Designing a nanobody against a DUF5405 domain-containing protein

The target is a DUF5405 domain-containing protein from Erwiniaceae: MNVHYLDGSYKNTQRVVLPSTKIMIGELVHELIRERLCVNKCAMISRLLLRLENFTCPMEAIYYAEILNVFEQK

The starting nanobody, numbered sequentially along its chain, is: EVQLVESGGGLVQPGRSLTLSCAASGFTHRTLPEGWYRQAPGKQRELVALIGNGKTDYADSVKGRFTISRDNAKNSIYLQMNSLRPEDTALYYCAKLVLVRTPSSVGAITYWGQGTQVTVSS

This is the structural model for those sequences.
Amino acid sequence: MNVHYLDGSYKNTQRVVLPSTKIMIGELVHELIRERLCVNKCAMISRLLLRLENFTCPMEAIYYAEILNVFEQK
Amino acid sequence: EVQLVESGGGLVQPGRSLTLSCAASGFTHRTLPEGWYRQAPGKQRELVALIGNGKTDYADSVKGRFTISRDNAKNSIYLQMNSLRPEDTALYYCAKLVLVRTPSSVGAITYWGQGTQVTVSS
Repeated sequence: MNVHYLDGSYKNTQRVVLPSTKIMIGELVHELIRERLCVNKCAMISRLLLRLENFTCPMEAIYYAEILNVFEQK
Repeated sequence: EVQLVESGGGLVQPGRSLTLSCAASGFTHRTLPEGWYRQAPGKQRELVALIGNGKTDYADSVKGRFTISRDNAKNSIYLQMNSLRPEDTALYYCAKLVLVRTPSSVGAITYWGQGTQVTVSS
């Protein structure tokens, strides 16, 4: 679901867990499955790093960076 | 060591223009996003403009009035602010996204400048 949030975000108030990060994670997982690769932390990080090198818009890269940090949480 | 130094803030009348500058030292050029955020008193910090990989993004409230640009030779980014309004009054911060890799991990860190004040008032 590609969403603009309607709750506090209907007025564009920014309490965002961005729904696009969950969708982006799902898309990366589907990518790995389609390519017959294992779904694991290393594979996800590698894909995120590739997306960070070749992003289509700067905001997208901010989201990829946030996802990367979730996988690398200590 | 990365340092970000903003300049160009000041007091201006509504409808006038300012150019903010942000010089980075300690890192060379990257394609990762960098840009401007602002924080007005009593409000949360908000994104103003981003630039990266030859692309730009703007907050809706500044589209058409503000322009972000980058000078790779000076390792600097700029924010041209036209048609300034009182609601643009804020402390403006430069930010640069950086990948940090250790032998055991990789993560993204945002470096922030000290901020430069922009006040739009009669």

All structures and binding outcomes here are computed predictions, not measurements.

1. In the binder, G52 in CDR2 grazes target F55 and P58, while L99 in CDR3 rests against target L49. What do G52A and L99F do together? Predicted binding is weaker, so the starting design remains the incumbent, the best so far. The mutant has no reliable pose, and either larger side chain could be crowding the interface.

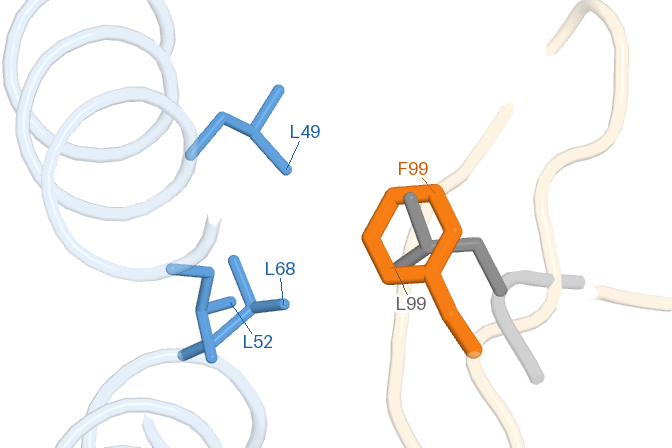
L99F near target L49, L52 and L68, with the old side chain gray, the new one orange and target residues blue. The close-ups each come from a single predicted structure, whose polar contacts are dashed; the text counts only contacts that most of the models share.

2. Binder L50 in CDR2 lies against target P58 and M59. How does L50F fare alongside G52E? Computed binding goes down sharply. The mutant cannot be placed with confidence, but a ring and a charged side chain may both be hard to fit around target P58.

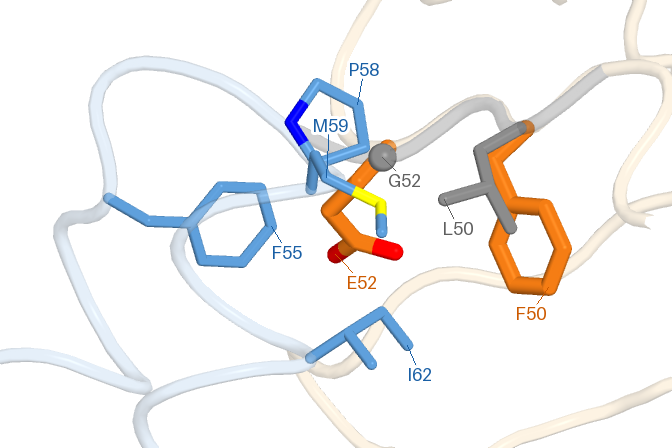
L50F and G52E beside target F55, P58, M59 and I62.

3. In CDR1, binder L32 contacts target L52, and binder P33 nestles among target F55, P58, A61 and I62. Binder K55 in CDR2 also meets target P58. What follows from L32F, P33Y and K55F? Predicted affinity is far lower, with no dependable pose. Although this patch is nonpolar, three aromatic rings may be more than it can accommodate.

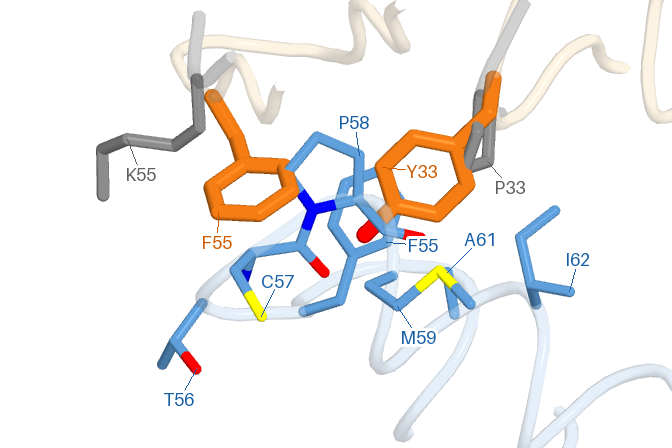
P33Y and K55F with target F55, T56, P58 and I62.

4. Binder D57 in CDR2 hydrogen-bonds to the backbone of target M59. In CDR3, S105 brushes target E72, and G107 skims target L68 and N69. What is the effect of D57W, S105W and G107I? The set is predicted to weaken binding. The new contacts are uncertain, though tryptophan cannot accept a hydrogen bond as aspartate does, which may contribute.

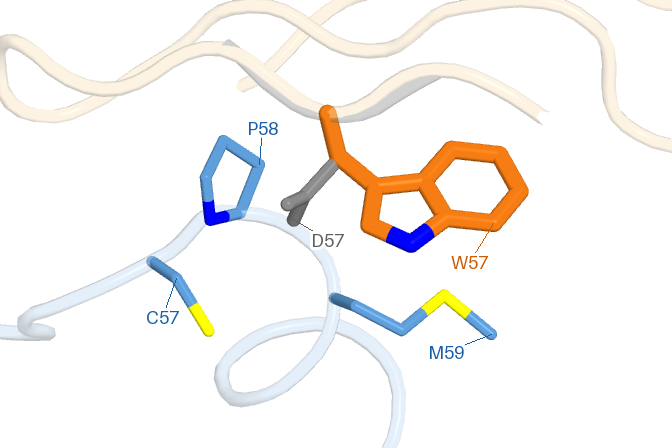
D57W next to target C57, P58 and M59.

5. Binder N53 in CDR2 leans on target F55 and hydrogen-bonds to its backbone. What happens with N53Y and the adjacent G52M? Computed binding goes down, and no clear pose emerges. Both swaps add bulk where the loop probably needs to approach the target backbone closely.

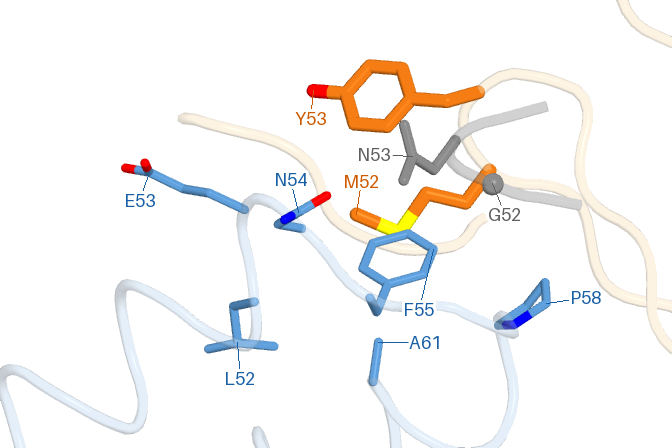
G52M and N53Y near target E53, N54, F55 and P58.

6. Binder L50 covers target P58 and M59, whereas R101 in CDR3 hardly reaches target L49. How do L50D and R101N compare with the incumbent? Predicted binding is much weaker. Without a trustworthy pose the cause is open, but burying a carboxylate against proline and methionine would plausibly be costly.

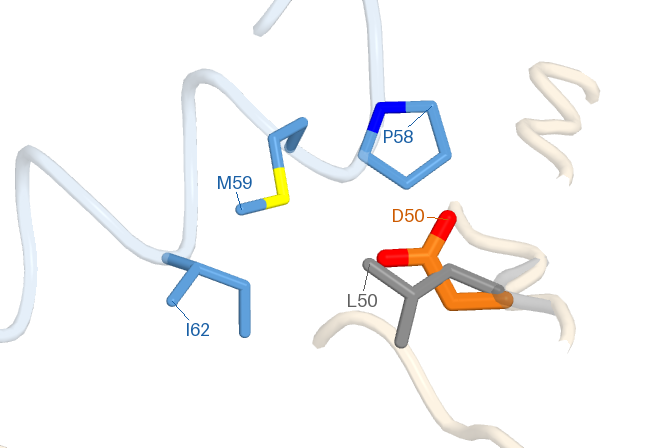
L50D facing target P58, M59 and I62.

7. Binder A108 in CDR3 sits on target A65, and its backbone hydrogen-bonds to target N69. What if A108N joins G107F next door and P33F at the target's F55 and P58 patch? Predicted affinity is lower. The pose is unresolved, and crowding at binder position 33 or 108 is one possible reason.

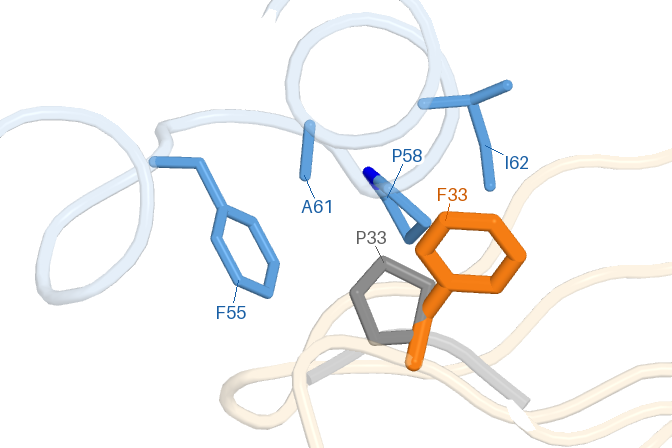
P33F among target F55, P58, A61 and I62.

8. Binder K55 contacts target P58, and binder G107 only skims target L68 and N69. Do K55R and G107K make a difference? Predicted binding is about the same, and the incumbent stays. The arginine keeps the contact and adds a hydrogen bond to the backbone of target T56, while the new lysine remains peripheral. Binder P33 loses target I62, perhaps offsetting the gain.

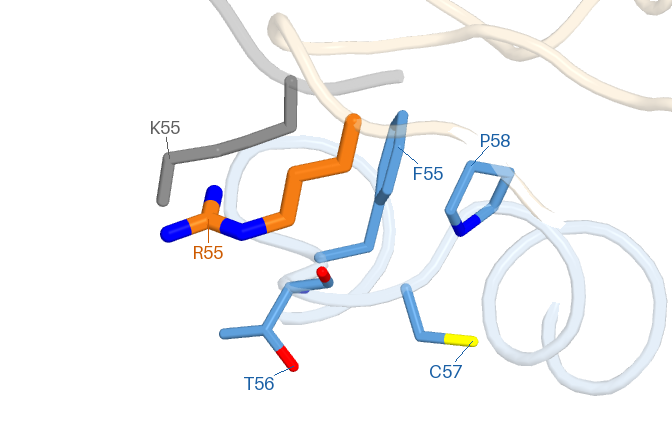
K55R alongside target F55, T56, C57 and P58.

9. Binder G52 lies near target F55 and P58, and binder D57 bonds to the backbone of target M59. What comes of G52M with D57F? Computed binding goes down steeply, leaving no credible pose. Phenylalanine's side chain cannot make that bond, and methionine may not fit where glycine does.

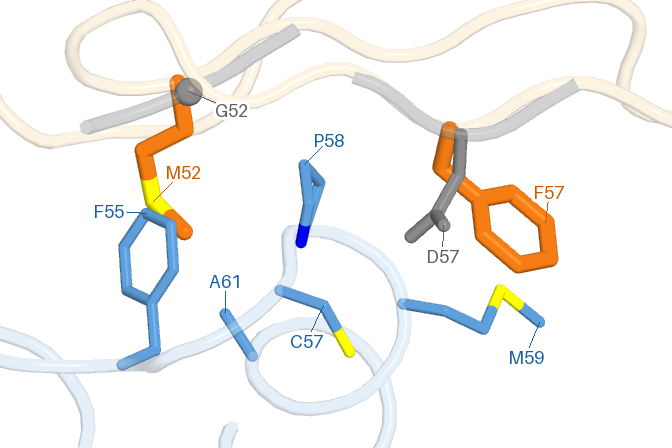
D57F and G52M with target F55, C57, P58 and M59.

10. Binder G107 and A108 face the target helix bearing A65, L68 and N69. How does the pair G107N and A108N perform? It is predicted to weaken binding. Binder N107 just brushes target E72, while binder N108 touches target A65 and hydrogen-bonds to its backbone and to target N69. These contacts do not explain the decline.

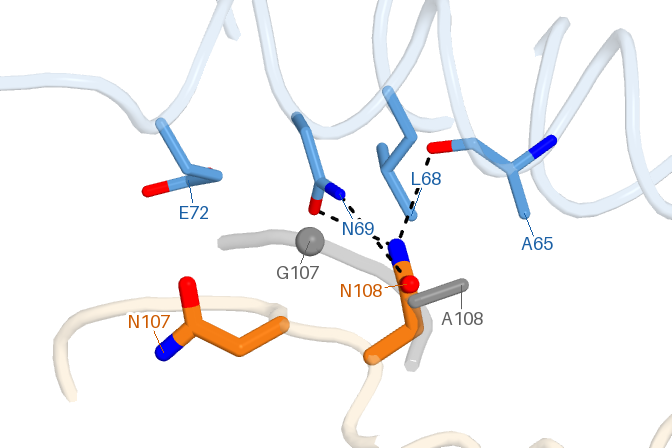
A108N and G107N along target A65, L68, N69 and E72.

11. Binder P33 and L50 both press on target P58, which binder I51 scarcely meets. What do P33Y, L50N and I51M yield? Predicted affinity is lower, and the binder's placement is uncertain. A bulky ring and a polar replacement for leucine may each disturb the nonpolar fit around that proline.

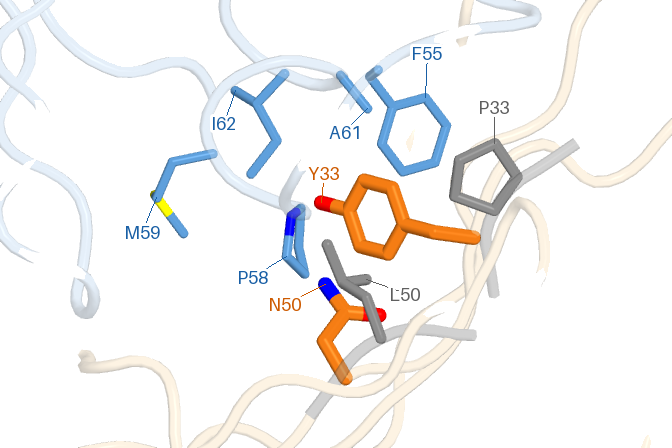
P33Y and L50N around target F55, P58, M59 and I62.

12. Binder N53 bonds to the backbone of target F55, and binder K55 lies on target P58. What happens when N53V and K55L make both hydrophobic? Predicted binding is weaker, with no settled pose. This target loop offers backbone groups that probably suit polar partners, and neither new side chain can hydrogen-bond.

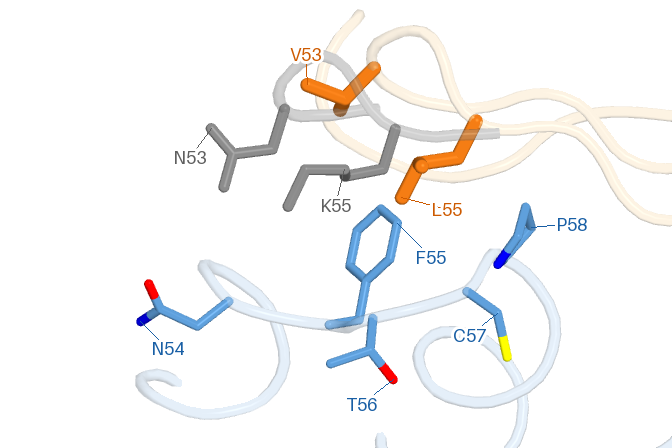
K55L and N53V beside target N54, F55, T56 and P58.

13. Binder P33, K55 and D57 together contact the target stretch from F55 to I62. What results from P33V, K55N and D57E? Predicted affinity is far higher, and this mutant becomes the incumbent. Binder V33 retains target F55 and P58, while binder N55 touches target T56 and P58 and hydrogen-bonds to the T56 backbone. Binder E57 keeps the backbone bond to target M59 and lies along target C57, P58 and M59. Elsewhere, binder R30 gains target E53, binder L97 gains target I62, and binder V106 loses target L49. The added bond and glutamate's longer reach plausibly help, but no single swap can be credited.

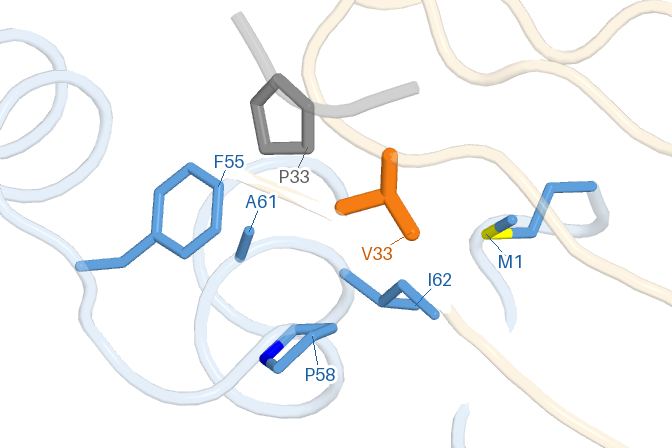
P33V with target F55, P58, A61 and I62.

14. Binder G35 in CDR1 has no consistent target contact, and T110 in CDR3 meets target M1. How do G35I and T110F affect the new incumbent? Computed binding goes down. In a shifted pose, the phenylalanine rests on target I62, which the isoleucine grazes, and binder L32 gains target F55. Binder E57 loses its packing against target M59, so the added bulk may displace a more useful contact.

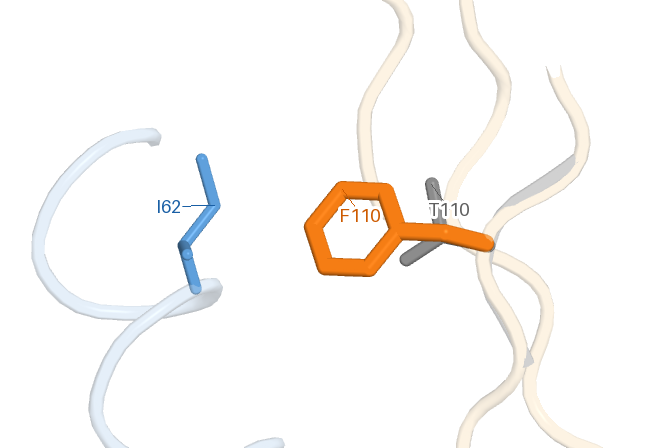
T110F next to target I62.

15. Binder L50 now contacts target P58, M59 and I62, while K96 in CDR3 has no lasting target partner. What about L50Y with K96R? Predicted binding is weaker. The pose moves, but tyrosine touches the same three residues and arginine still has no partner, so the contacts offer no clear explanation.

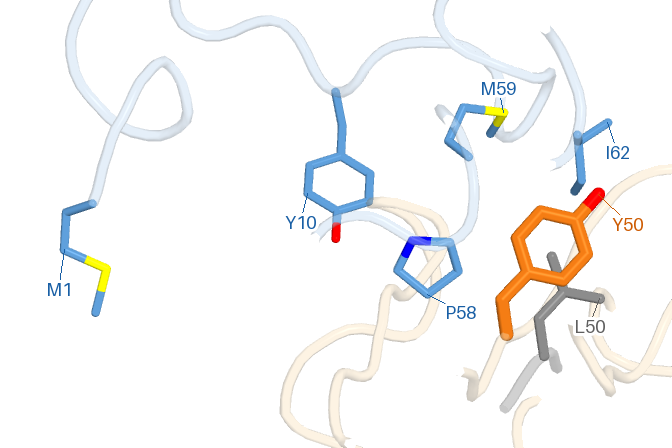
L50Y near target Y10, P58, M59 and I62.

16. Binder R30 in CDR1 lies against target E53, and V106 in CDR3 against target L68 and E72. Where do R30K and V106S lead? They are predicted to strengthen binding, and both enter the incumbent. As the pose adjusts, binder S106 contacts target L49 and L68, and its backbone hydrogen-bonds to target E72. Binder K30 only grazes target E53, and binder E57 gives up its packing against target M59. The smaller serine may let the CDR3 backbone approach the helix, though neither swap is tested alone.

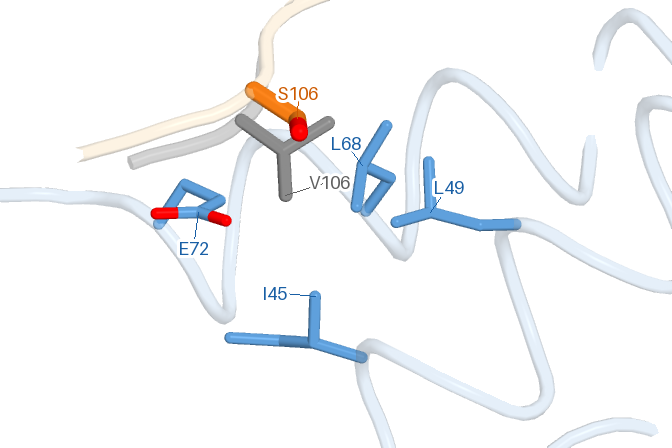
V106S among target I45, L49, L68 and E72.

17. Binder E57 touches target P58 and bonds to the backbone of target M59. Binder S105 brushes target E72, and binder A108 engages target A65 and N69. What do E57W, S105R and A108N produce? Predicted affinity is much lower, without a reliable pose. Losing the carboxylate and enlarging the alanine are both suspects, as each also appears in earlier setbacks.

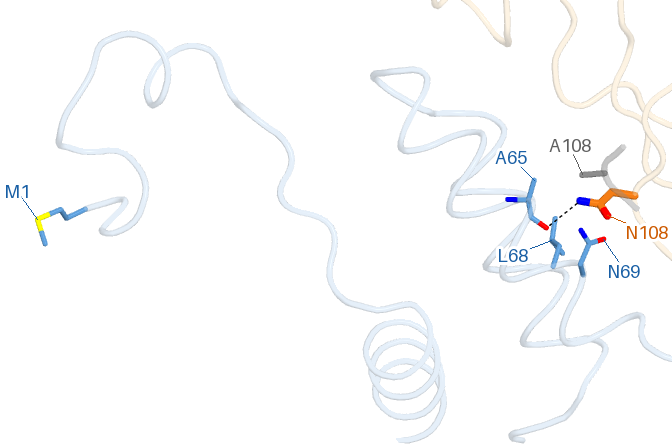
A108N beside target M1, A65, L68 and N69.

18. Binder V33 contacts target F55 and P58, binder N55 bonds to the backbone of target T56, and I109 in CDR3 makes no persistent contact. How do V33P, N55D and I109Y fare? Computed binding goes down a long way. The pose shifts, and proline adds target A61 while tyrosine finds no steady partner. Binder D55 keeps only target P58, and the backbone bonds to target T56 and M59 both disappear. Binder L50 also loses target I62, and binder S106 loses target L68. Aspartate lacks asparagine's side-chain hydrogen-bond donor, which may loosen CDR2's hold.

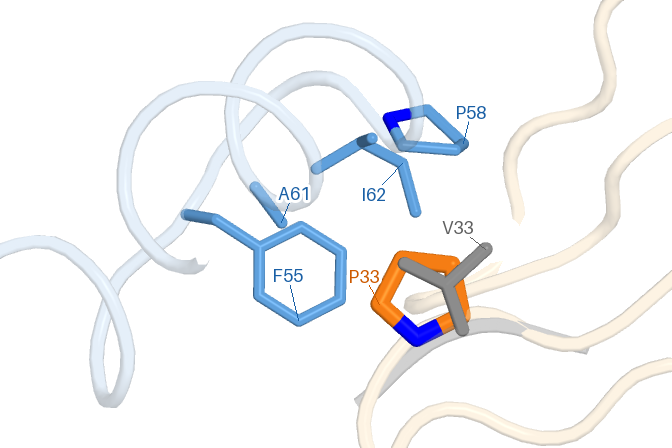
V33P facing target F55, P58, A61 and I62.

19. Binder L32 rests on target L52, and binder G107 skims target L68 and N69. What is the result of L32I with G107Y? Predicted binding is stronger, and both swaps are kept. With a shift in pose, binder I32 contacts target L52 and F55, and binder Y107 reaches target K74. Binder E57 regains its packing against target M59, while binder S106 loses target L68. Isoleucine's branching may suit the nonpolar patch and the ring may lie along the lysine's hydrocarbon chain, but their shares cannot be separated.

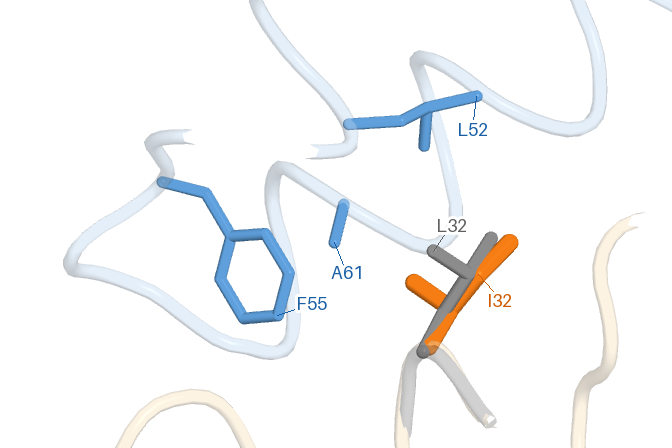
L32I near target L52, F55 and A61.

The best design overall carries R30K, L32I, P33V, K55N, D57E, V106S and G107Y, with a confidently modelled interface and far higher predicted affinity than the start: EVQLVESGGGLVQPGRSLTLSCAASGFTHKTIVEGWYRQAPGKQRELVALIGNGNTEYADSVKGRFTISRDNAKNSIYLQMNSLRPEDTALYYCAKLVLVRTPSSSYAITYWGQGTQVTVSS

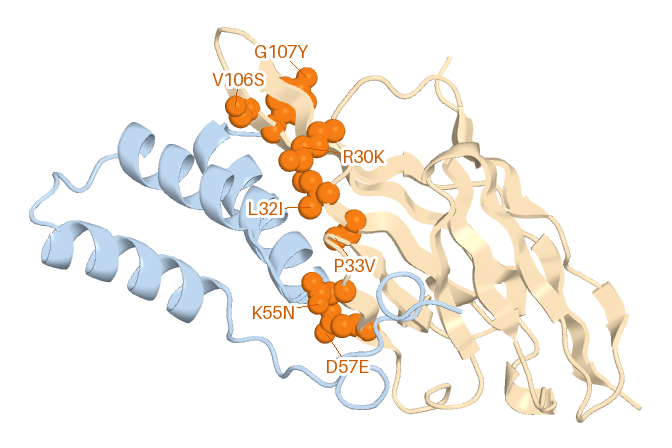
The final complex, with the target pale blue, the binder pale orange and side chains that differ from the start as orange spheres.

The predictions favor medium-sized aliphatic side chains at binder positions 32, 33 and 50, covering target L52, F55, P58, M59 and I62. Beside them, they favor polar side chains that bond to the target backbone: binder N53 to target E53 and F55, binder N55 to target T56, and binder E57 to target M59. In CDR3, binder L97 and L99 cover target I62, A65 and L49. The small binder residues S106 and A108 make backbone hydrogen bonds to target E72 and N69, and binder Y107 extends to target K74.

Because every mutant combines swaps, the warnings are tentative. On the binder, the predictions disfavor aromatic rings at 33 or 57, replacing L50 or G52, asparagine at 108, and side chains at 53 or 55 that cannot donate a hydrogen bond.